The target is the toxin MazF from Lachnospiraceae.

Target sequence: MTFHRGDIVKVDFNPTKGHEQKNYRPAVVMNDIPLPGNINLCVPITTKNKTYPLEIELDSRTITQGVMLPFQIRAIDLNSRNAKVIEVLPDDLLEICADYIKRATEKIS

Starting minibinder sequence: GIDFENFDFEEFFANASEGEAEKVLLEAYKYYLKKIKEVAESEDLNAIFEPFYKIMNTLWLYAKQKRIISPDFVFDLLNRLRRAV

Predicted complex (target, then binder):
């Protein structure tokens, strides 16, 4: 399955293939072209009741609820974790998330 | 020195003077940056992301204590620390 930048996926963070998984969690795909090893960069979405660094609130344009956690970005083989595309994140929210990651990784003077 | 792996930044920033807080913030930044450098030759990208998150979370807790919750404040603070190292 191919995943694109802006896809909201449900991904199994417990990689036991063939079993129903209780750990399917939503995440945003940040890259269009997979990295070597069929890897995507994913920003998790959570509904937990604590504040996170520069969390980004989802709004009514998505069925998925919660906040994006840009600084919990992860490298994931989405196919090995039985990921499924749920919907597509609105472009403005995606660009905010990408901007936070870009600004946090700027060149050291 | 400080054991940053078990340090309660939120409690510390609530009780510290601005000068003490900025000193500890710089020390924490140096600590996590060293962690990033130690794992930089790793083939596991996620090993790099953990200390990176710790840096951002520490800046965030400092910003919360000052009640200046804005992306610009957090990133300006990060850039000040990067220049200080």
């Amino acid at each position: 399955m191919t995943f694109h930048r802006g896809d909201i996926v449900k991904v199994d963070f417990n990689p036991t293939k063939g079993h129903e998984q209780k750990n399917y969690r939503p995440a945003v795909v940040m890259n269009d072209i997979p990295l070597p090893g069929n890897i995507n960069l994913c920003v998790p979405i959570t509904t937990k009741n604590k504040t996170y660094p520069l969390e980004i609130e989802l709004d009514s344009r998505t069925i998925t609820q919660g906040v994006m956690l840009p600084f919990q970005i992860r490298a994931i083989d989405l196919n090995s974790r039985n990921a499924k595309v749920i919907e597509v994140l609105p472009d403005d929210l995606l660009e905010i998330c990408a901007d936070y990651i870009k600004r946090a990784t700027e060149k050291i003077s | 020195g400080i054991d940053f792996e078990n340090f309660d930044f939120e409690e510390f920033f609530a009780n510290a003077s601005e000068g003490e807080a900025e000193k500890v913030l710089l020390e924490a930044y140096k600590y996590y940056l060293k962690k990033i450098k130690e794992v930089a030759e790793s083939e596991d990208l996620n090993a790099i992301f953990e200390p990176f998150y710790k840096i951002m979370n520490t800046l965030w807790l400092y910003a919360k204590q000052k009640r200046i919750i804005s992306p610009d404040f957090v990133f300006d603070l990060l850039n000040r620390l990067r220049r200080a190292v």

Every structure here is a model, and every statement about binding is a prediction drawn from the modelled interface rather than a measurement.

## Mutant 1: I48Y/W60Y

I48Y/W60Y leaves computed binding about the same. Binder position 48, in helix 3, makes no lasting target contact with either side chain. Farther along that helix, W60 lies against target Y52, P53 and L54, whereas tyrosine gives up L54 and gains a hydrogen bond and packing with target T51. The loss and gain may roughly cancel. The starting design remains the parent.

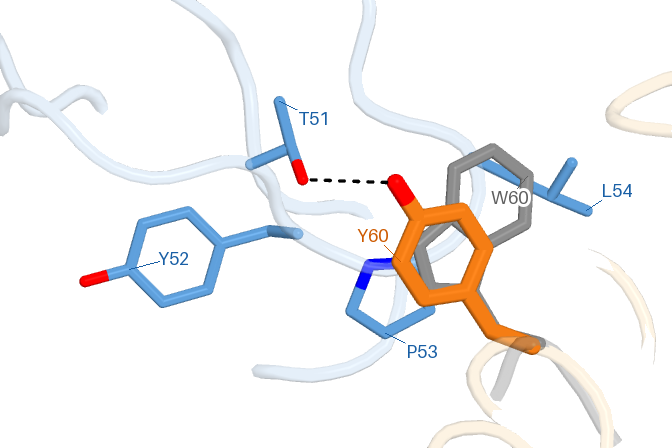
W60Y beside target T51, Y52, P53 and L54, with the old side chain gray, the new one orange and target residues blue. Each close-up shows one of several predicted models, with close polar atoms joined by dashes; the text goes by what most predictions agree on, which may be fewer bonds.

## Mutant 2: K64G/P71M

K64G/P71M is predicted to impair binding severely. In the parent, K64 only grazes target T51, while P71 in helix 4 rests against target L54 and Y100. The mutant cannot be placed reliably on the target, so its contacts are unknown. Glycine may loosen helix 3, or methionine may fit poorly where the compact proline sits. Neither change is kept.

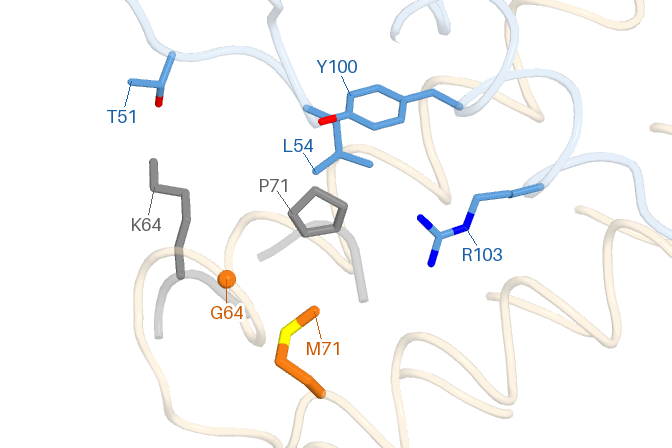
P71M and K64G, laid onto the parent's pose, near target T51, L54, Y100 and R103.

## Mutant 3: F52I/Y53Q/L78R

F52I/Y53Q/L78R is predicted to be tolerated, with no clear gain. Isoleucine at binder position 52 loses the phenylalanine's contact with target F71. Q53 gives up packing against target P53 and Q72 but hydrogen-bonds to the backbone of target F71 and I73. Likewise, R78 replaces a nonpolar contact with target A104 by a hydrogen bond to its backbone. Polar bonds appear to compensate for lost packing, and the parent is unchanged.

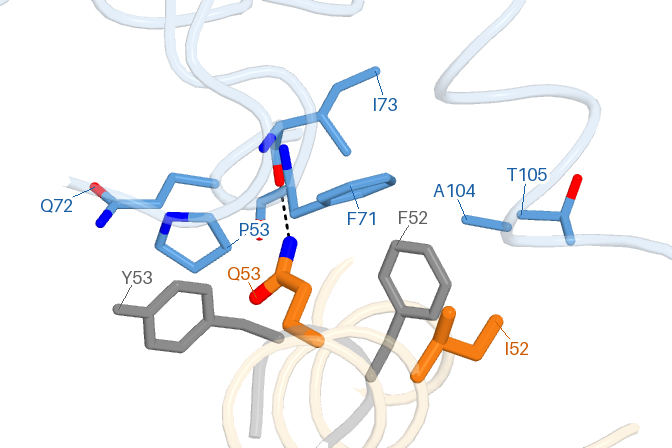
Y53Q and F52I with target P53, F71, Q72, I73, A104 and T105.

## Mutant 4: F49Y/F75Y

With F49Y/F75Y, computed binding goes down sharply. The parent's F49 sits among target L41, I73, R74 and A75, and its F75 among target L54, F71, Y100, R103 and A104. Each change adds only a hydroxyl, but burying that group without a partner is costly and may explain the result. No dependable complex emerges to show which site suffers, and the mutant is discarded.

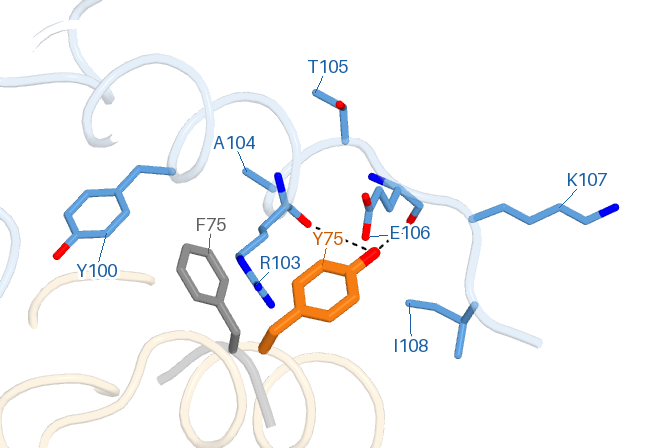
F75Y with target Y100 and the stretch from R103 to I108.

## Mutant 5: W60D/F75Y/L78V

W60D/F75Y/L78V is predicted to be very damaging, and its position on the target is uncertain. Aspartate puts a small charged group where the parent's broad ring covers target Y52, P53 and L54, while valine shortens the side chain that reaches target A104. F75Y again accompanies a large loss, which makes it suspect without proving it responsible. The parent stands.

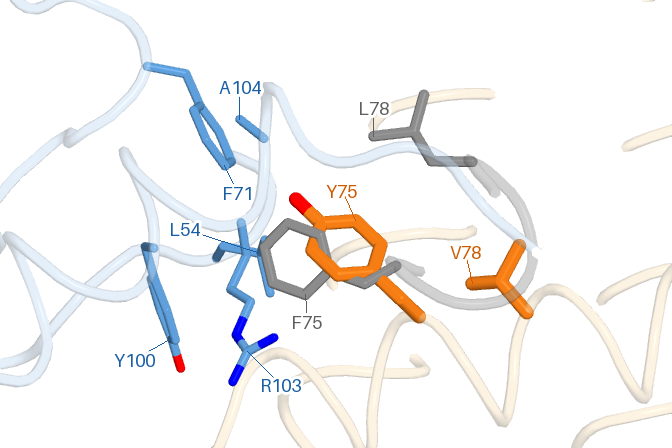
F75Y and L78V with target L54, F71, Y100, R103 and A104.

## Mutant 6: F52M/D72S/L78M

F52M/D72S/L78M lowers computed binding greatly and yields no trustworthy bound structure. Serine cannot reproduce the salt bridge from binder D72 to target R103. The methionines replace F52 and L78, which both meet target A104, with more flexible chains that may pack less snugly. These effects cannot be separated, and none of the changes is carried forward.

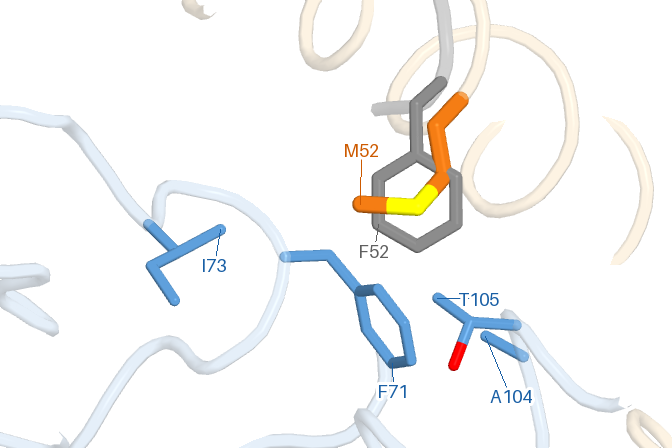
F52M with target F71, I73, A104 and T105.

## Mutant 7: W60Y/R82K

W60Y/R82K is predicted to improve binding greatly. Binder Y60 keeps a ring against target Y52 and P53, although it loses L54. In helix 4, K82 retains the arginine's contact with target I108 and hydrogen bond to the E106 backbone, and adds a bond to the backbone of target A104.

Target A104 lies near the end of a helix, where exposed carbonyl oxygens can suit lysine's compact ammonium group. Since W60Y brings no evident gain in mutant 1, lysine is the likelier contributor, though neither change is tested alone. This mutant becomes the parent.

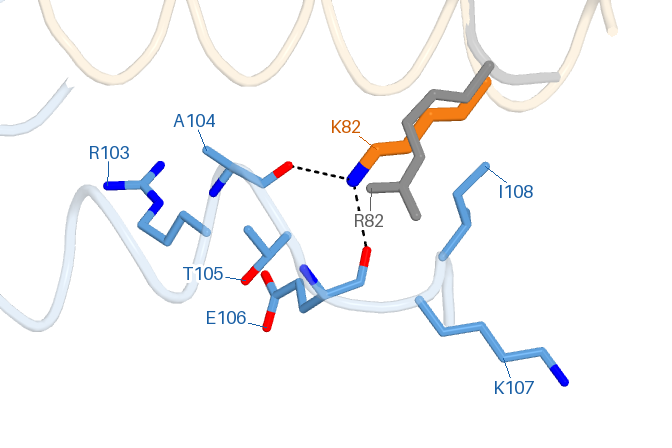
R82K beside target residues R103 to I108.

## Mutant 8: N46D/P71I

For N46D/P71I, computed binding falls far below that of the new parent, and the binder has no well-defined placement. The parent's N46 hydrogen-bonds to the backbone of target A75, and aspartate could not do the same if the bond needs the amide as donor. Isoleucine, meanwhile, brings a branched chain to the proline's site against target L54 and Y100. Either could be at fault, and both are dropped.

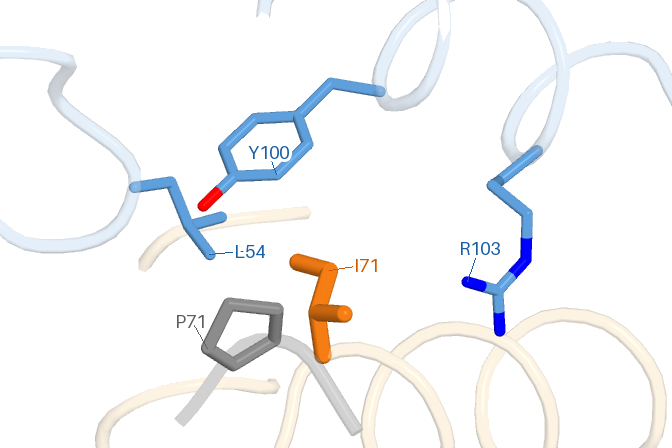
P71I with target L54, Y100 and R103.

## Mutant 9: L45P/F49H/Y53F

L45P/F49H/Y53F is predicted to impair binding heavily. Without a reliable model of the mutant complex, only the parent offers clues. Proline may distort helix 3 where L45 meets target A75, and histidine is smaller and more polar than the F49 ring beside target L41 and I73. Y53F removes a hydroxyl from the ring lying against target P53, F71 and Q72. The parent is retained.

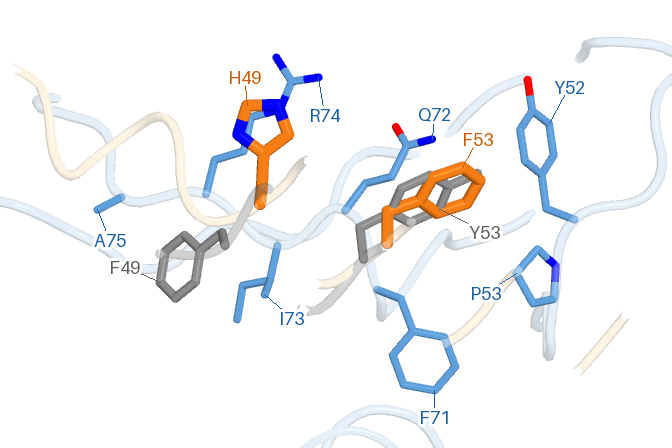
F49H and Y53F with target Y52, P53 and F71 to A75.

## Mutant 10: L45I/Y53W

L45I/Y53W sends computed binding steeply down, leaving the bound arrangement unresolved. Both changes preserve chemical class but alter shape. Isoleucine branches closer to the backbone than the leucine that touches target A75, and tryptophan may be too bulky for the tyrosine's place among target P53, F71 and Q72. Neither is adopted.

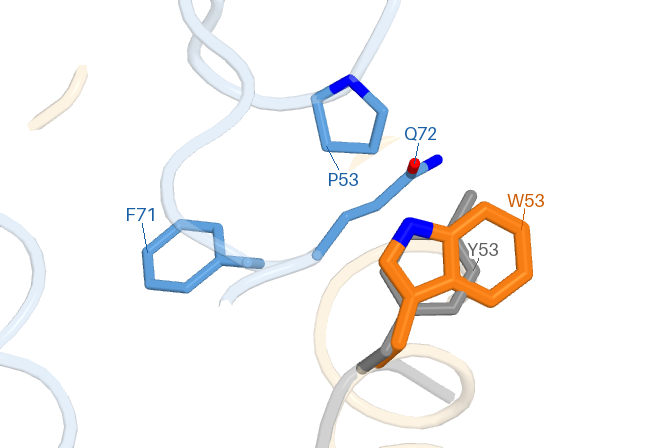
Y53W with target P53, F71 and Q72.

## Mutant 11: E41D/R67K/K82R

E41D/R67K/K82R is predicted to be strongly damaging. Binder positions 41 and 67 lie in loops and have no persistent target contact before or after. Restoring R82 removes the hydrogen bond to the target A104 backbone, and binder F52 also loses contact with target T105. This supports a preference for lysine at 82, although the loop changes could act indirectly. The parent keeps its place.

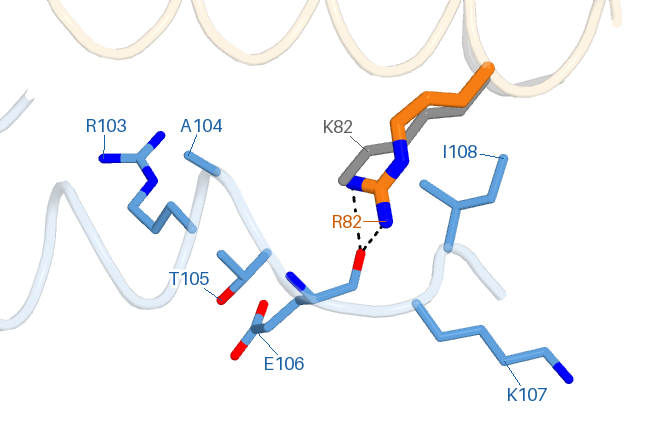
K82R beside target residues R103 to I108.

## Mutant 12: F49W/Y60R/R83Y

With F49W/Y60R/R83Y, predicted binding is much weaker, and no credible docked structure results. Tryptophan may overfill the F49 site beside target L41 and I73. Arginine removes the aromatic ring from target Y52 and P53, and tyrosine replaces the flexible R83 that leans against target I108. Any of these could contribute, and the mutant is set aside.

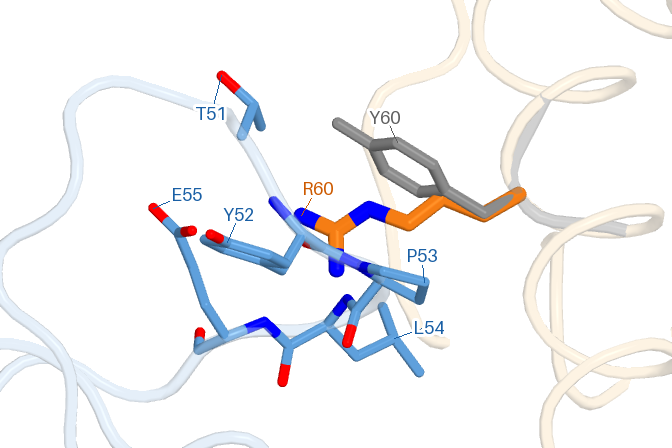
Y60R, laid onto the parent's pose, beside target residues T51 to E55.

## Mutant 13: K37E/E50D/I68N

K37E/E50D/I68N is predicted to be advantageous. Binder positions 37, in helix 2, and 68, in a loop, make no sustained target contact in either form. Nor does E50 in helix 3, but D50 forms a salt bridge with target R74. The shorter side chain seems to hold the same charge in a more useful place. That is the most direct explanation, though the other changes may contribute. All three pass into the new parent.

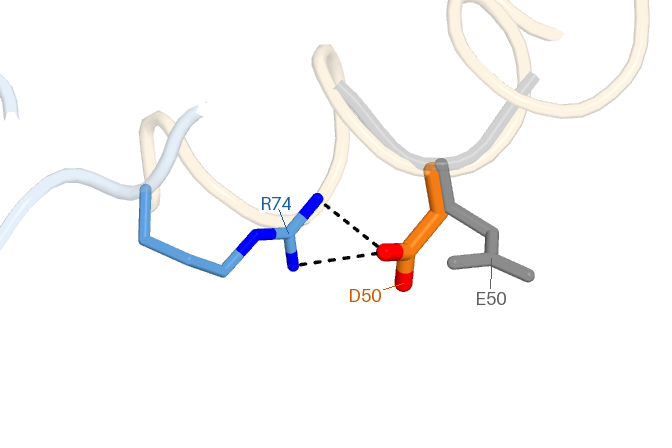
E50D with target R74.

## Mutant 14: D72E/F75L

D72E/F75L has little effect on computed binding. The salt bridge from binder D72 to target R103 dwindles to a glancing contact with E72. L75 still meets target L54, R103 and A104 but no longer reaches F71 or Y100. The contacts do not explain why these losses cost so little, although leucine does keep the site nonpolar. The parent stays as it is.

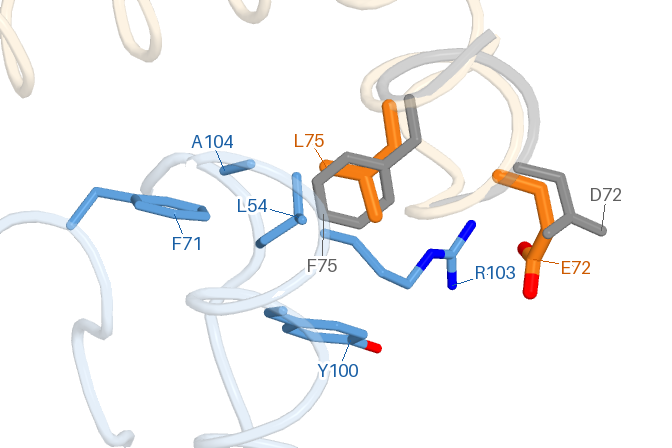
F75L and D72E with target L54, F71, Y100, R103 and A104.

## Mutant 15: D50E/K82R

D50E/K82R is predicted to impair binding. E50 loses the salt bridge with target R74. R82 keeps its hydrogen bond to the backbone of target E106 but lacks those that this parent's K82 makes to target R103 and A104. Elsewhere, binder K64 gains a hydrogen bond to target T51, while binder F49 and Y60 lose contact with target A75 and T51, respectively. The result supports the shorter charged residues as a pair, and both stay in the parent.

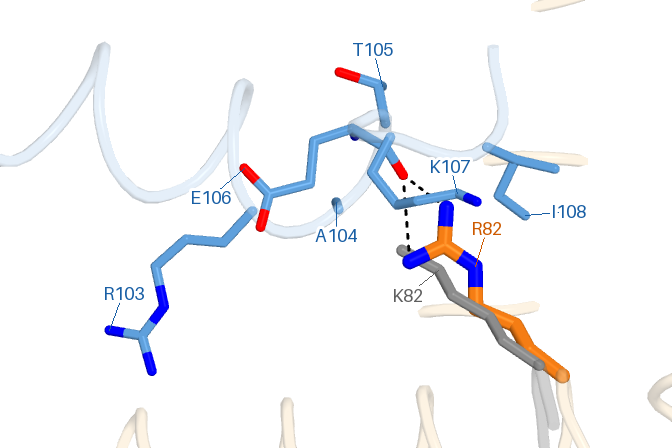
K82R with the target segment from R103 to I108.

## Mutant 16: F75L/R83A

F75L/R83A causes a large drop in computed binding. The binder shifts on the target, and neither new residue holds a contact. Position 75 leaves the patch around target L54, F71 and A104, and position 83 leaves target I108. Because F75L is tolerated alongside D72E, the cause may be the loss of R83 or the weakening of both helix 4 sites at once. The mutant is not kept.

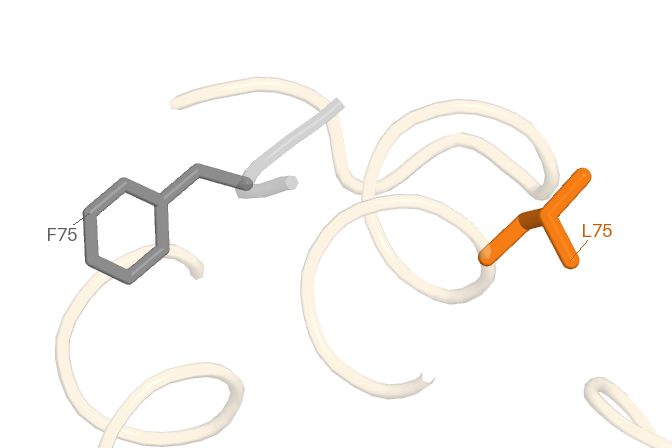
F75L, with the parent laid onto the new pose and no target residue near enough to draw.

## Mutant 17: N57Q/Y60K

N57Q/Y60K is predicted to be highly damaging. Q57 loses the asparagine's contact with target P53. K60 still lies along target Y52 and P53 and gains a salt bridge with target E55, but loses T51. Binder K64 and I69 also pick up contacts with target Y52 and P53, respectively. These additions apparently cannot replace the fit of N57 and the Y60 ring, so the parent is retained.

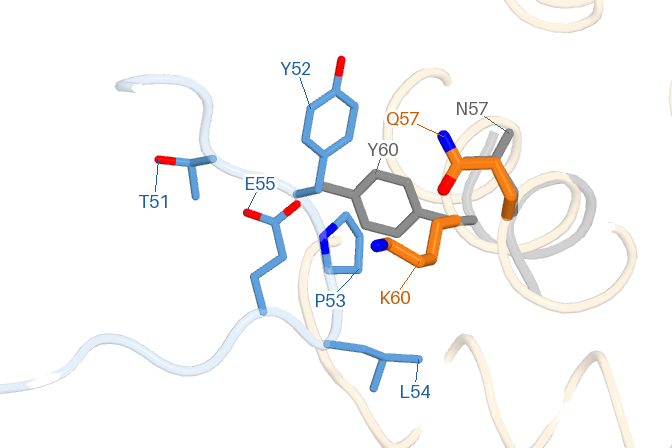
Y60K and N57Q beside target residues T51 to E55.

## The final design

The best design overall is mutant 13, which carries K37E/E50D/W60Y/I68N/R82K relative to the start. Its interface is modelled with confidence, and its predicted binding is far better than that of the starting design.

Final sequence: GIDFENFDFEEFFANASEGEAEKVLLEAYKYYLKKIEEVAESEDLNAIFDPFYKIMNTLYLYAKQKRNISPDFVFDLLNRLKRAV

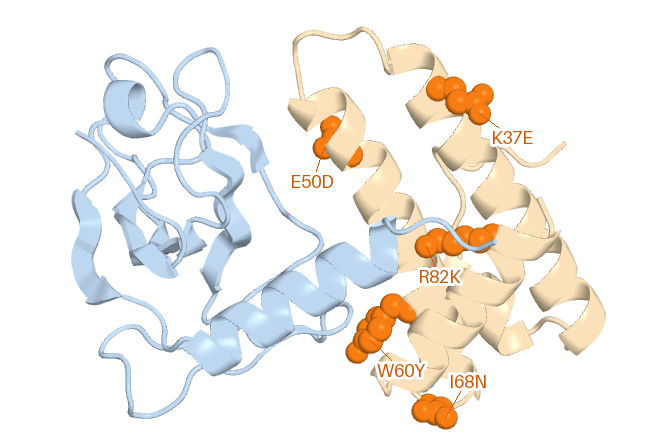
The final complex, with the target pale blue, the binder pale orange and side chains that differ from the start as orange spheres.

## What MazF wants from a binder

The predictions favor a largely nonpolar face on binder helices 3 and 4. F49 sits beside target L41 and I73, while F52, Y53, M56 and F75 gather around target F71. L45 meets target A75, P71 and V74 meet target L54, and L78 meets target A104. An aromatic ring at binder position 60, together with N57, suits the target loop around P53. There is some latitude, since F52I/Y53Q/L78R and D72E/F75L are each tolerated as a set.

Around this face, the predictions favor polar side chains of the proper reach: asparagine at 46 for the target A75 backbone, aspartate at 50 for target R74, and lysine at 82 for the target backbone at R103, A104 and E106. R83 against target I108 appears worth keeping, whereas the salt bridge from binder D72 seems dispensable in at least one setting.

The predictions disfavor combinations that replace binder F49 or P71, add a hydroxyl at 75, enlarge the ring at 53, put a charge at 60 or restore arginine at 82. Each of these occurs only alongside other changes, so the individual blame is inferred. Even swaps that preserve charge or aromatic character deserve caution, because side-chain length and shape appear to matter throughout this interface.